# Tuning a minibinder against the ribonuclease P protein component

Our target is the ribonuclease P protein component from Enterobacterales.

Target sequence: MSQFGLSRELRLLTTRHFKFVFEYPKRVSTRYITILSRFNKRNHPRIGLTVSKKNIKYAHERNRVKRLIRDSFRKNQYQLAEMDFIVIAKIGVSKVDNNELTGILERLWHHHYRLHQKY

Starting minibinder: DEIDDLIEIAKKYIKKYPEQEEFVEILEKIIDILEKIKEKGKMSKSQKDELEKELDKLDKFLEKHPDIDEDIYESDYDFIYPLLIFAFMYQ

The predicted pose of the binder on its target:
């Protein structure tokens, strides 16, 4: 398994997984990142990414943004509520350096911690 | 333009793993469906269902081929999530 990968169990993998979140999403938005989320019936969170060429022109920038999102999710996974997450990278995010983007992501994940959620 | 990008990425992976007959067949079917959607400028319900069926086949294939799965997921040209978003959101 690569040093940057997530196990398939932690990923949204099918059209049905994405439909589940889109049906009734909780939405938290910043200037550069939107997170859509929905409580799942599993005992762990899952993540799907949307990092499009339309919003981020250059491939190396898309890879950087994807890596930062995946790393931040992996670091926070045990504290996150049992939700399926779709993380949307918005136009302009490529101009945000690693430290600032990591900070944005950490604040967004902290919002979704199990301790901060009500059933 | 976004359909063209997805087709190009699928063709890249066919060339990268030409020996994986099941993978190639799935990707060729996805390309055929996308080309027909592009020609019509819209996606019919049957085309959406057909695309979702091929995406399910792709998921099962990647589950059995973790090195290919990782290559796609980590790639500059990760098309799985854009293709899933396209299939779900296109109207």
């Amino acid at each position: 398994m690569s040093q940057f990968g997530l196990s398939r169990e932690l990923r949204l993998l099918t059209t049905r997984h994405f439909k589940f979140v889109f049906e009734y999403p909780k939405r938290v938005s910043t200037r550069y990142i939107t997170i859509l989320s929905r409580f799942n019936k599993r005992n762990h969170p899952r993540i799907g990414l949307t990092v499009s060429k339309k919003n981020i022109k250059y491939a190396h920038e898309r890879n950087r943004v994807k890596r930062l999102i995946r790393d931040s999710f992996r670091k926070n996974q045990y504290q996150l509520a049992e939700m399926d997450f779709i993380v949307i990278a918005k136009i302009g995010v490529s101009k945000v350096d690693n430290n600032e983007l990591t900070g944005i992501l950490e604040r967004l994940w902290h919002h979704h911690y199990r301790l901060h959620q009500k059933y | 333009d976004e359909i063209d990008d997805l087709i190009e990425i699928a063709k890249k992976y066919i060339k990268k793993y030409p020996e994986q007959e099941e993978f190639v067949e799935i990707l060729e079917k996805i390309i055929d469906i996308l080309e027909k959607i592009k020609e019509k400028g819209k996606m019919s319900k049957s085309q959406k269902d057909e695309l979702e069926k091929e995406l399910d086949k792709l998921d099962k294939f990647l589950e059995k081929h973790p090195d290919i799965d990782e290559d796609i997921y980590e790639s500059d040209y990760d098309f799985i999530y854009p293709l899933l978003i396209f299939a779900f959101m296109y109207q």

Every structure and every change in binding that we discuss is a computational prediction, unchecked by experiment.

## Trial 1: Asp76Glu

With the starting design as our reference, we try Asp76Glu, and predicted binding is weaker. The binder's Asp76 sits in a loop, resting against target Ala59 and hydrogen bonding to target Asn63. Glutamate keeps the charge but reaches one carbon further, which may spoil that fit. The variant cannot be placed reliably, so this remains an inference.

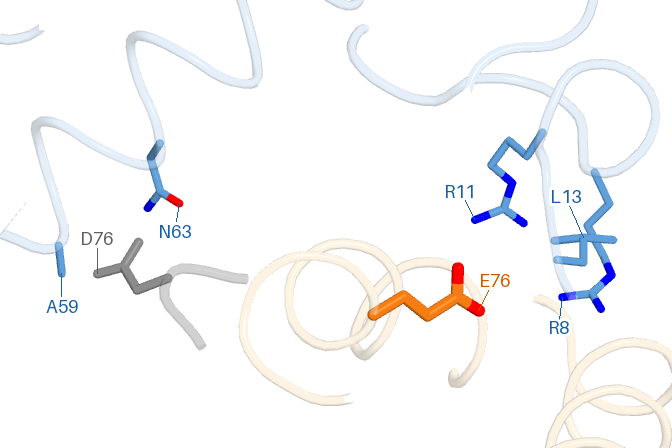
Asp76Glu near target Ala59 and Asn63, with the old side chain gray, the new one orange and target residues blue. In every panel, a dashed line is a polar contact in that particular model; the text counts only contacts that most of the models share.

## Trial 2: Leu55Phe+Asp56Asn+Glu63Met+Asp69Ala

Next comes Leu55Phe+Asp56Asn+Glu63Met+Asp69Ala, and predicted affinity decreases sharply. In the reference, binder Asp56 forms a salt bridge with target Arg16, and binder Asp69 pairs with target Arg8 and Arg11. The binder's Leu55 and Glu63 only graze the target. Removing acids opposite these arginines is plausibly costly, but the new arrangement is uncertain and we cannot blame any single mutation.

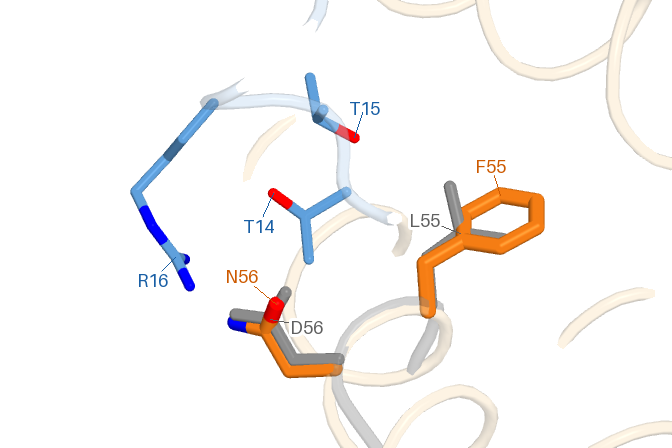
Asp56Asn and Leu55Phe beside target Thr14, Thr15 and Arg16.

## Trial 3: Glu70Ala+Tyr73Leu+Asp78Glu+Phe88Val

With Glu70Ala+Tyr73Leu+Asp78Glu+Phe88Val, the modelled interaction gets much weaker. In the reference's fourth helix, Glu70 hydrogen bonds to the backbone of target Ser2, and Tyr73 lies against target Arg11 and Arg70. Binder Phe88 covers target Lys19 and Phe22, while binder Asp78 is peripheral. Trading both rings for smaller side chains may leave too little contact surface, though we have no trustworthy model of the variant complex.

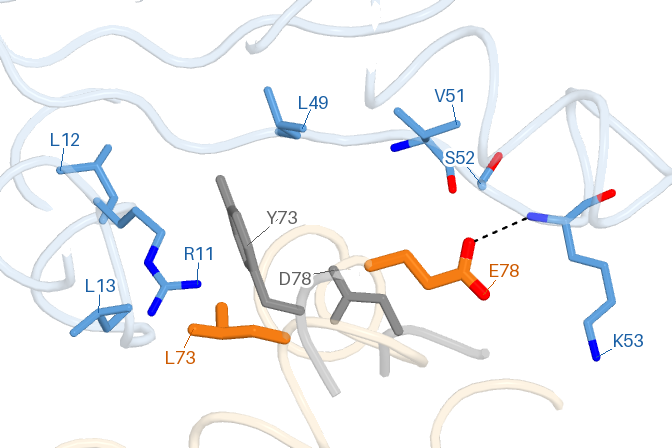
Tyr73Leu and Asp78Glu with target Arg11, Leu13, Leu49 and Lys53.

## Trial 4: Leu62Ile+Glu70Ser+Asp76Gln+Tyr81Phe

Predicted binding is weaker for Leu62Ile+Glu70Ser+Asp76Gln+Tyr81Phe. The binder's Tyr81 normally lies against target Phe18, Gly48 and Leu49 and hydrogen bonds to the backbone of target Leu12. Phenylalanine, lacking the hydroxyl, loses that bond and touches target Leu13 and Phe18.

The binder also moves. Its Gln76 bonds to the target's Leu13 backbone instead of Asn63, its Ile62 and Ser70 hold no lasting contact, and its salt bridges to target Arg16 and Lys53 disappear. The new contacts apparently fail to make up for these losses.

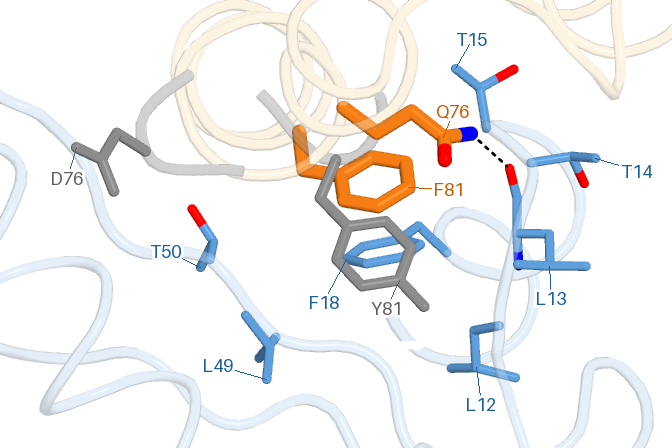
Tyr81Phe and Asp76Gln near target Leu12, Leu13, Phe18 and Leu49.

## Trial 5: Glu74Lys

When we make Glu74Lys, predicted affinity decreases. Glu74, in the binder's fourth helix, touches target Phe4, hydrogen bonds to the backbone of target Gly5 and pairs with target Arg70. Lysine would bring a positive charge toward that arginine. Repulsion is a reasonable explanation, although the variant's position on the target is unresolved.

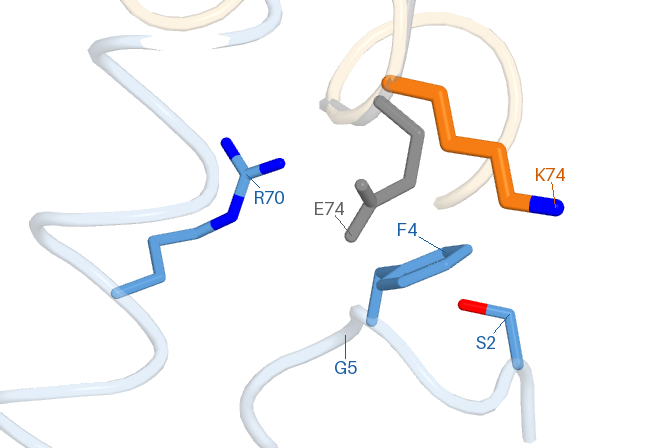
Glu74Lys beside target Phe4, Gly5 and Arg70.

## Trial 6: Glu52Lys+Leu55Tyr+Asp56Asn+Tyr81Phe

For Glu52Lys+Leu55Tyr+Asp56Asn+Tyr81Phe, predicted binding is far weaker. The reference's third helix pairs Glu52 with target Lys19 and Asp56 with target Arg16, and we have reversed one charge and erased the other. We also enlarge binder 55 near target Thr15 and remove the hydroxyl of binder Tyr81. Poorer charge matching may contribute, but no dependable complex emerges to show it.

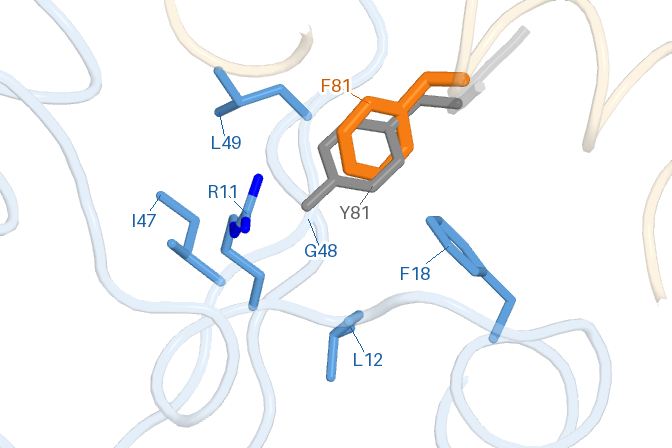
Tyr81Phe with target Leu12, Phe18, Gly48 and Leu49.

## Trial 7: Tyr73Trp+Tyr81Asn+Ile85Thr+Met89Thr

Now we try Tyr73Trp+Tyr81Asn+Ile85Thr+Met89Thr, and predicted affinity increases. Look at the binder's fifth helix. Asn81 still touches target Phe18 and Leu49, but its backbone partner is now Leu49 in place of Leu12. Thr85 keeps isoleucine's contact with target Phe22, gives up Phe18 and adds a hydrogen bond to target Thr50. Thr89 rests against target Phe22, which methionine only brushed. One helix over, binder Trp73 stays on target Arg11 but leaves Arg70.

The binder resettles, bringing its Pro82 against target Thr50 and Ser52 and losing the salt bridges from its Asp5 and Asp56. Small polar side chains seem to suit the target strand at Leu49 and Thr50, though the credit belongs to the whole set. We carry all four mutations into the new reference.

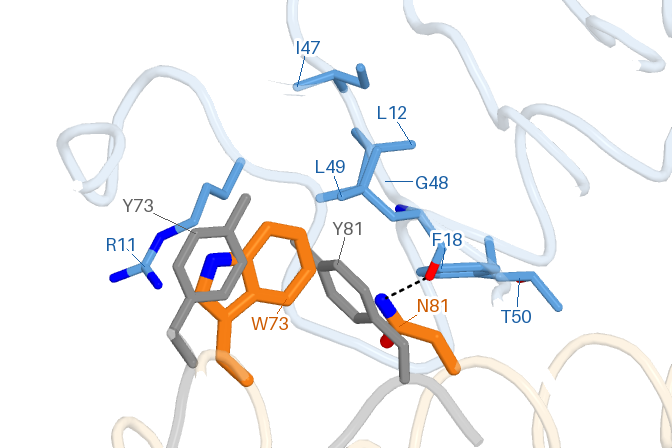
Tyr81Asn and Tyr73Trp with target Arg11, Phe18, Leu49 and Thr50.

## Trial 8: Asp5Glu+Glu74Ile+Asp78Lys+Thr85Glu

The modelled interaction gets much weaker with Asp5Glu+Glu74Ile+Asp78Lys+Thr85Glu. Of these binder residues, only Thr85 is closely engaged in the reference, with target Phe22 and Thr50. A longer, charged glutamate may fit poorly there, and binder Lys78 could repel target Lys66. Both ideas are tentative, since the variant has no convincing placement.

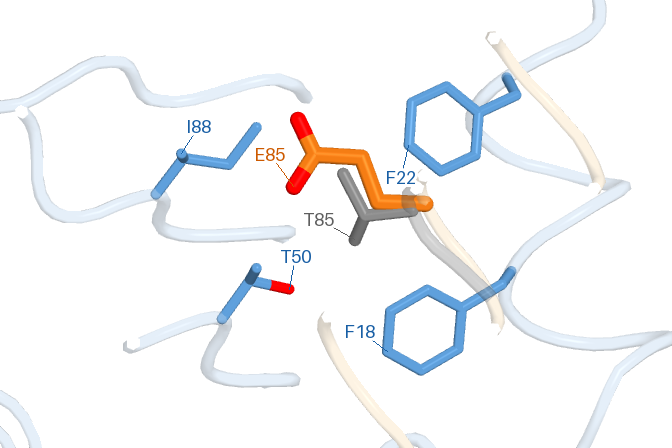
Thr85Glu among target Phe18, Phe22, Thr50 and Ile88.

## Trial 9: Glu52Arg+Asp59Asn+Asp76Ile+Thr89Leu

We make Glu52Arg+Asp59Asn+Asp76Ile+Thr89Leu, and predicted affinity decreases greatly. Binder Glu52 pairs with target Lys19, where arginine would put like charges together. Binder Asp59 hydrogen bonds to the side chain and backbone of target Thr15, and neutral asparagine may do that less well. The variant also loses the acid near target Lys66 and enlarges the residue against target Phe22. With its binding mode uncertain, we cannot separate these effects.

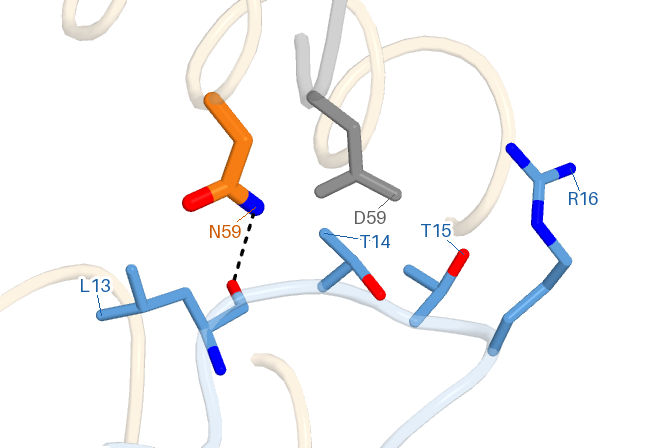
Asp59Asn beside target Thr14, Thr15 and Arg16.

## Trial 10: Asp5Asn+Glu52Asp+Leu55Phe+Thr89Val

Predicted binding is much weaker with Asp5Asn+Glu52Asp+Leu55Phe+Thr89Val, and the complex is poorly defined. Binder Asp5 only skims target Lys53 and Lys54, and valine resembles the threonine it replaces against target Phe22. In the binder's third helix, however, Asp52 may be too short to reach target Lys19, and Phe55 may crowd target Thr15, where leucine sits closely. The reference contacts do not settle which matters.

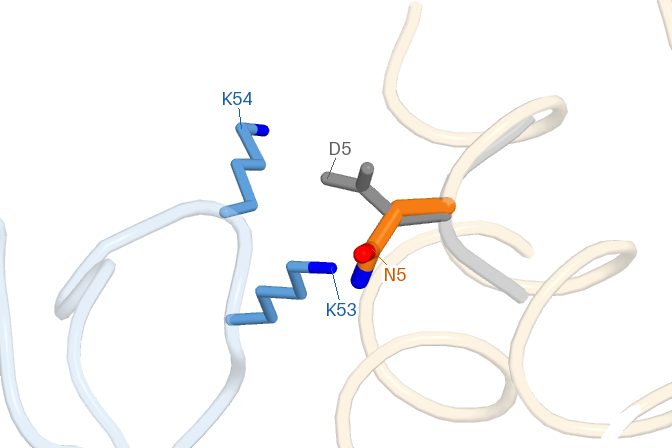
Asp5Asn near target Lys53 and Lys54.

## Trial 11: Ile9Glu

With Ile9Glu, the modelled interaction gets stronger. Ile9, in the binder's first helix, has no persistent partner on the target. Glutamate reaches target Lys53 and forms a salt bridge. Because this mutation comes alone, we can credit it, and the new charge pair is the likely reason. Glu9 joins the reference.

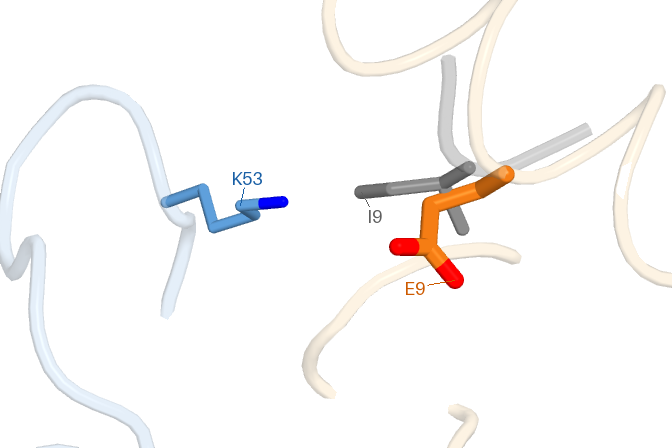
Ile9Glu beside target Lys53.

## Trial 12: Ile80Lys

We turn to Ile80Lys, and predicted binding is far stronger. Ile80, in the binder's fifth helix, makes no sustained contact with the target, whereas lysine hydrogen bonds to the backbone of target Leu13. Why would a positive residue suit such a basic protein? Probably because its long side chain delivers a donor to a backbone carbonyl, which isoleucine cannot do.

Other contacts adjust too. Binder Glu70 gains target Arg8, and binder Asp76 gains target Ala59 and Arg62, while salt bridges from binder Glu2, Glu8 and Asp78 go. The benefit may therefore involve more than the new bond. We keep Lys80 in the reference.

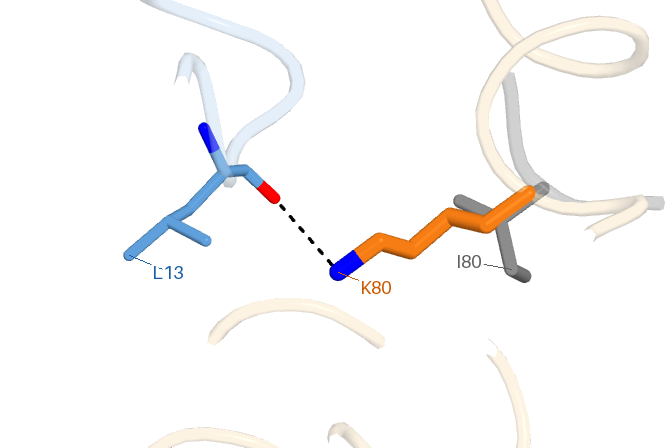
Ile80Lys beside target Leu13.

## Trial 13: Asp56Glu+Asp78Leu+Asn81Leu+Phe88Leu

For Asp56Glu+Asp78Leu+Asn81Leu+Phe88Leu, predicted affinity decreases steeply. The binder changes position, and none of the new side chains keeps a stable contact. Its Asp56 and Asp78 were marginal, but its Asn81 bonded to the target's Leu49 backbone and its Phe88 covered target Thr15, Phe18, Lys19 and Phe22. A leucine side chain cannot make asparagine's hydrogen bond, so position 81 is a suspect, though this trial does not isolate it.

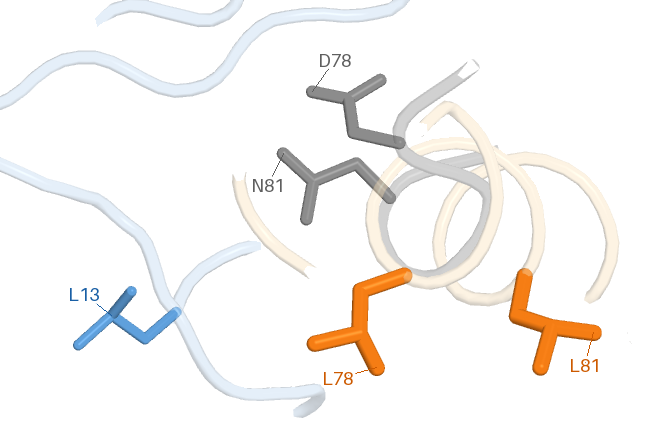
Asn81Leu and Asp78Leu, with target Leu13.

## Trial 14: Asp5Tyr

Asp5Tyr leaves predicted binding about the same. Binder Asp5 leans on target Lys53, and tyrosine extends that contact to Lys54. Nearby, binder Glu2 gains hydrogen bonds to the backbone of both lysines. Perhaps these gains only offset the lost negative charge; the contacts alone do not tell us. The reference keeps Asp5.

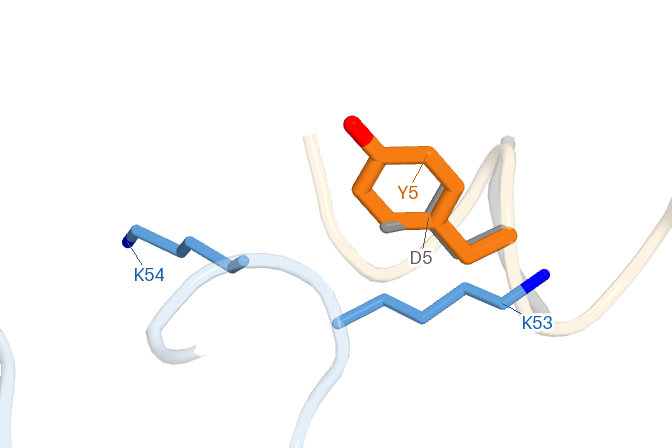
Asp5Tyr against target Lys53 and Lys54.

## Trial 15: Glu74Leu

Predicted affinity is essentially unchanged by Glu74Leu. In this reference, binder Glu74 touches target Phe4 without the salt bridge it had at the start, and leucine merely brushes target Ser2. Binder Glu70 loses target Arg8, while binder Asp78 gains a salt bridge to target Lys66. The acid at 74 appears dispensable here, but we gain nothing and retain it.

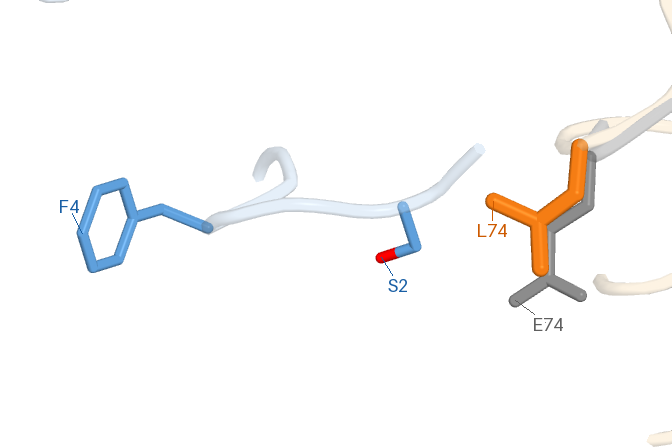
Glu74Leu near target Ser2 and Phe4.

## Trial 16: Phe88Leu

With Phe88Leu alone, the modelled interaction holds roughly steady. The binder's leucine still covers target Phe18, Lys19 and Phe22, losing only Thr15. A sizeable hydrophobic side chain seems sufficient, which suggests that this mutation alone does not explain the drop in trial 13. Phe88 stays in the reference.

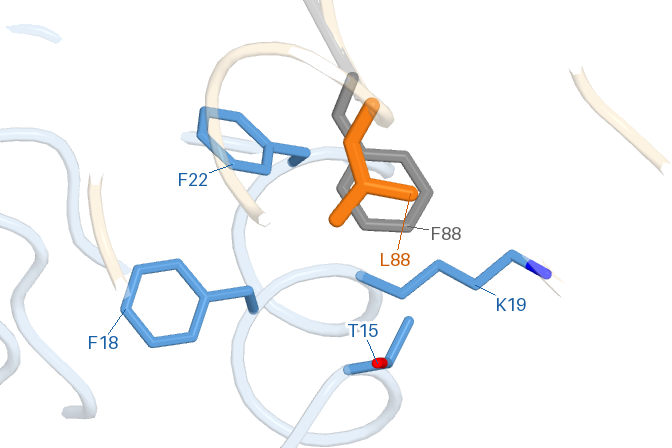
Phe88Leu against target Thr15, Phe18, Lys19 and Phe22.

## Trial 17: Tyr77Glu

We try Tyr77Glu, and predicted binding is far weaker. Tyr77, in a binder loop, rests against target Ser52 and Lys53, while glutamate finds no lasting partner. The binder slips, losing the salt bridge from its Glu9 to target Lys53 and the contact of its Asp59 with target Thr15. The ring probably helps seat the binder in a way that a negative charge cannot, even beside a lysine.

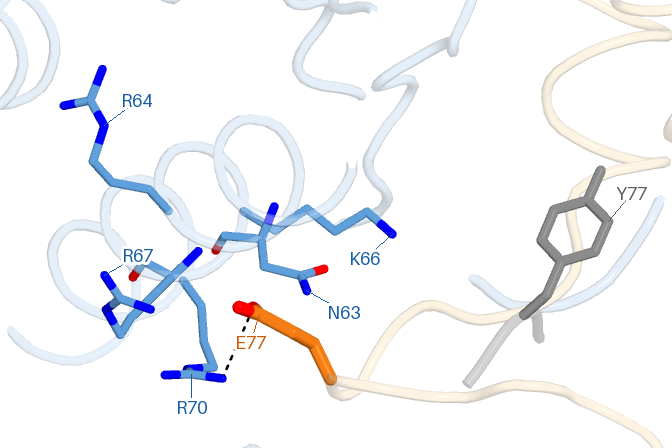
Tyr77Glu with target Asn63, Lys66, Arg67 and Arg70.

## The design we arrive at

Our best design is the reference from trial 12, carrying Ile9Glu+Tyr73Trp+Ile80Lys+Tyr81Asn+Ile85Thr+Met89Thr. Its predicted binding is far stronger than the starting design's, and its interface is modelled with confidence.

Final sequence: DEIDDLIEEAKKYIKKYPEQEEFVEILEKIIDILEKIKEKGKMSKSQKDELEKELDKLDKFLEKHPDIDEDIWESDYDFKNPLLTFAFTYQ

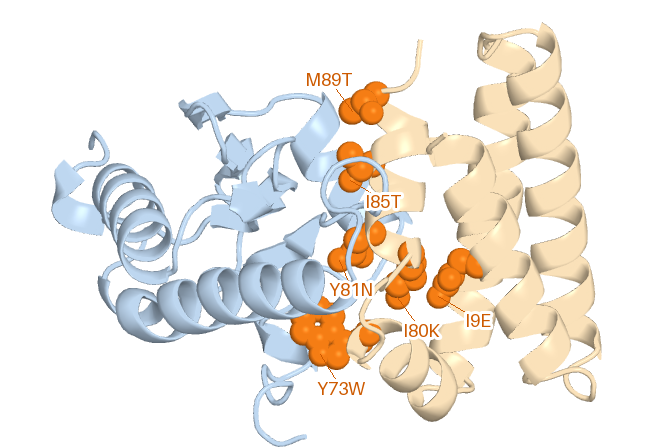
The whole final complex, with the target pale blue, the binder pale orange and side chains that differ from the start as orange spheres.

## What this target wants from a binder

So what do the predictions favor? First, they favor hydrogen bonds to the target's backbone. Binder Lys80, reaching target Leu13, has the clearest support. Binder Asn81 and Thr85 bond to target Leu49 and Thr50, although these small polar residues arrived as part of a set.

Second, they favor well-placed acids. Binder Glu9 meets target Lys53, Glu52 meets Lys19, Asp69 and Glu70 meet the Arg8 and Arg11 patch, and Asp76 meets Arg62. Binder Asp59 adds hydrogen bonds to target Thr15.

Third, they favor broad nonpolar contact. Binder Leu84 and Phe88 cover the target helix around Phe18, with Thr89 against target Phe22, and leucine also serves at 88. Binder Trp73 lies against target Leu6, Arg11 and Arg70, and binder Tyr77 against target Ser52 and Lys53.

The predictions argue against swapping the binder's Tyr77 for an acid and, in the starting design, against lengthening Asp76 or putting lysine at 74. Combinations that reverse the charge at binder 52, enlarge 55 or strip acids facing target arginines also fare badly, though individual blame is uncertain. Binder position 5 tolerates tyrosine and 74 tolerates leucine, without benefit. On this basic surface, the predictions reward matching each side chain to the particular group it can reach.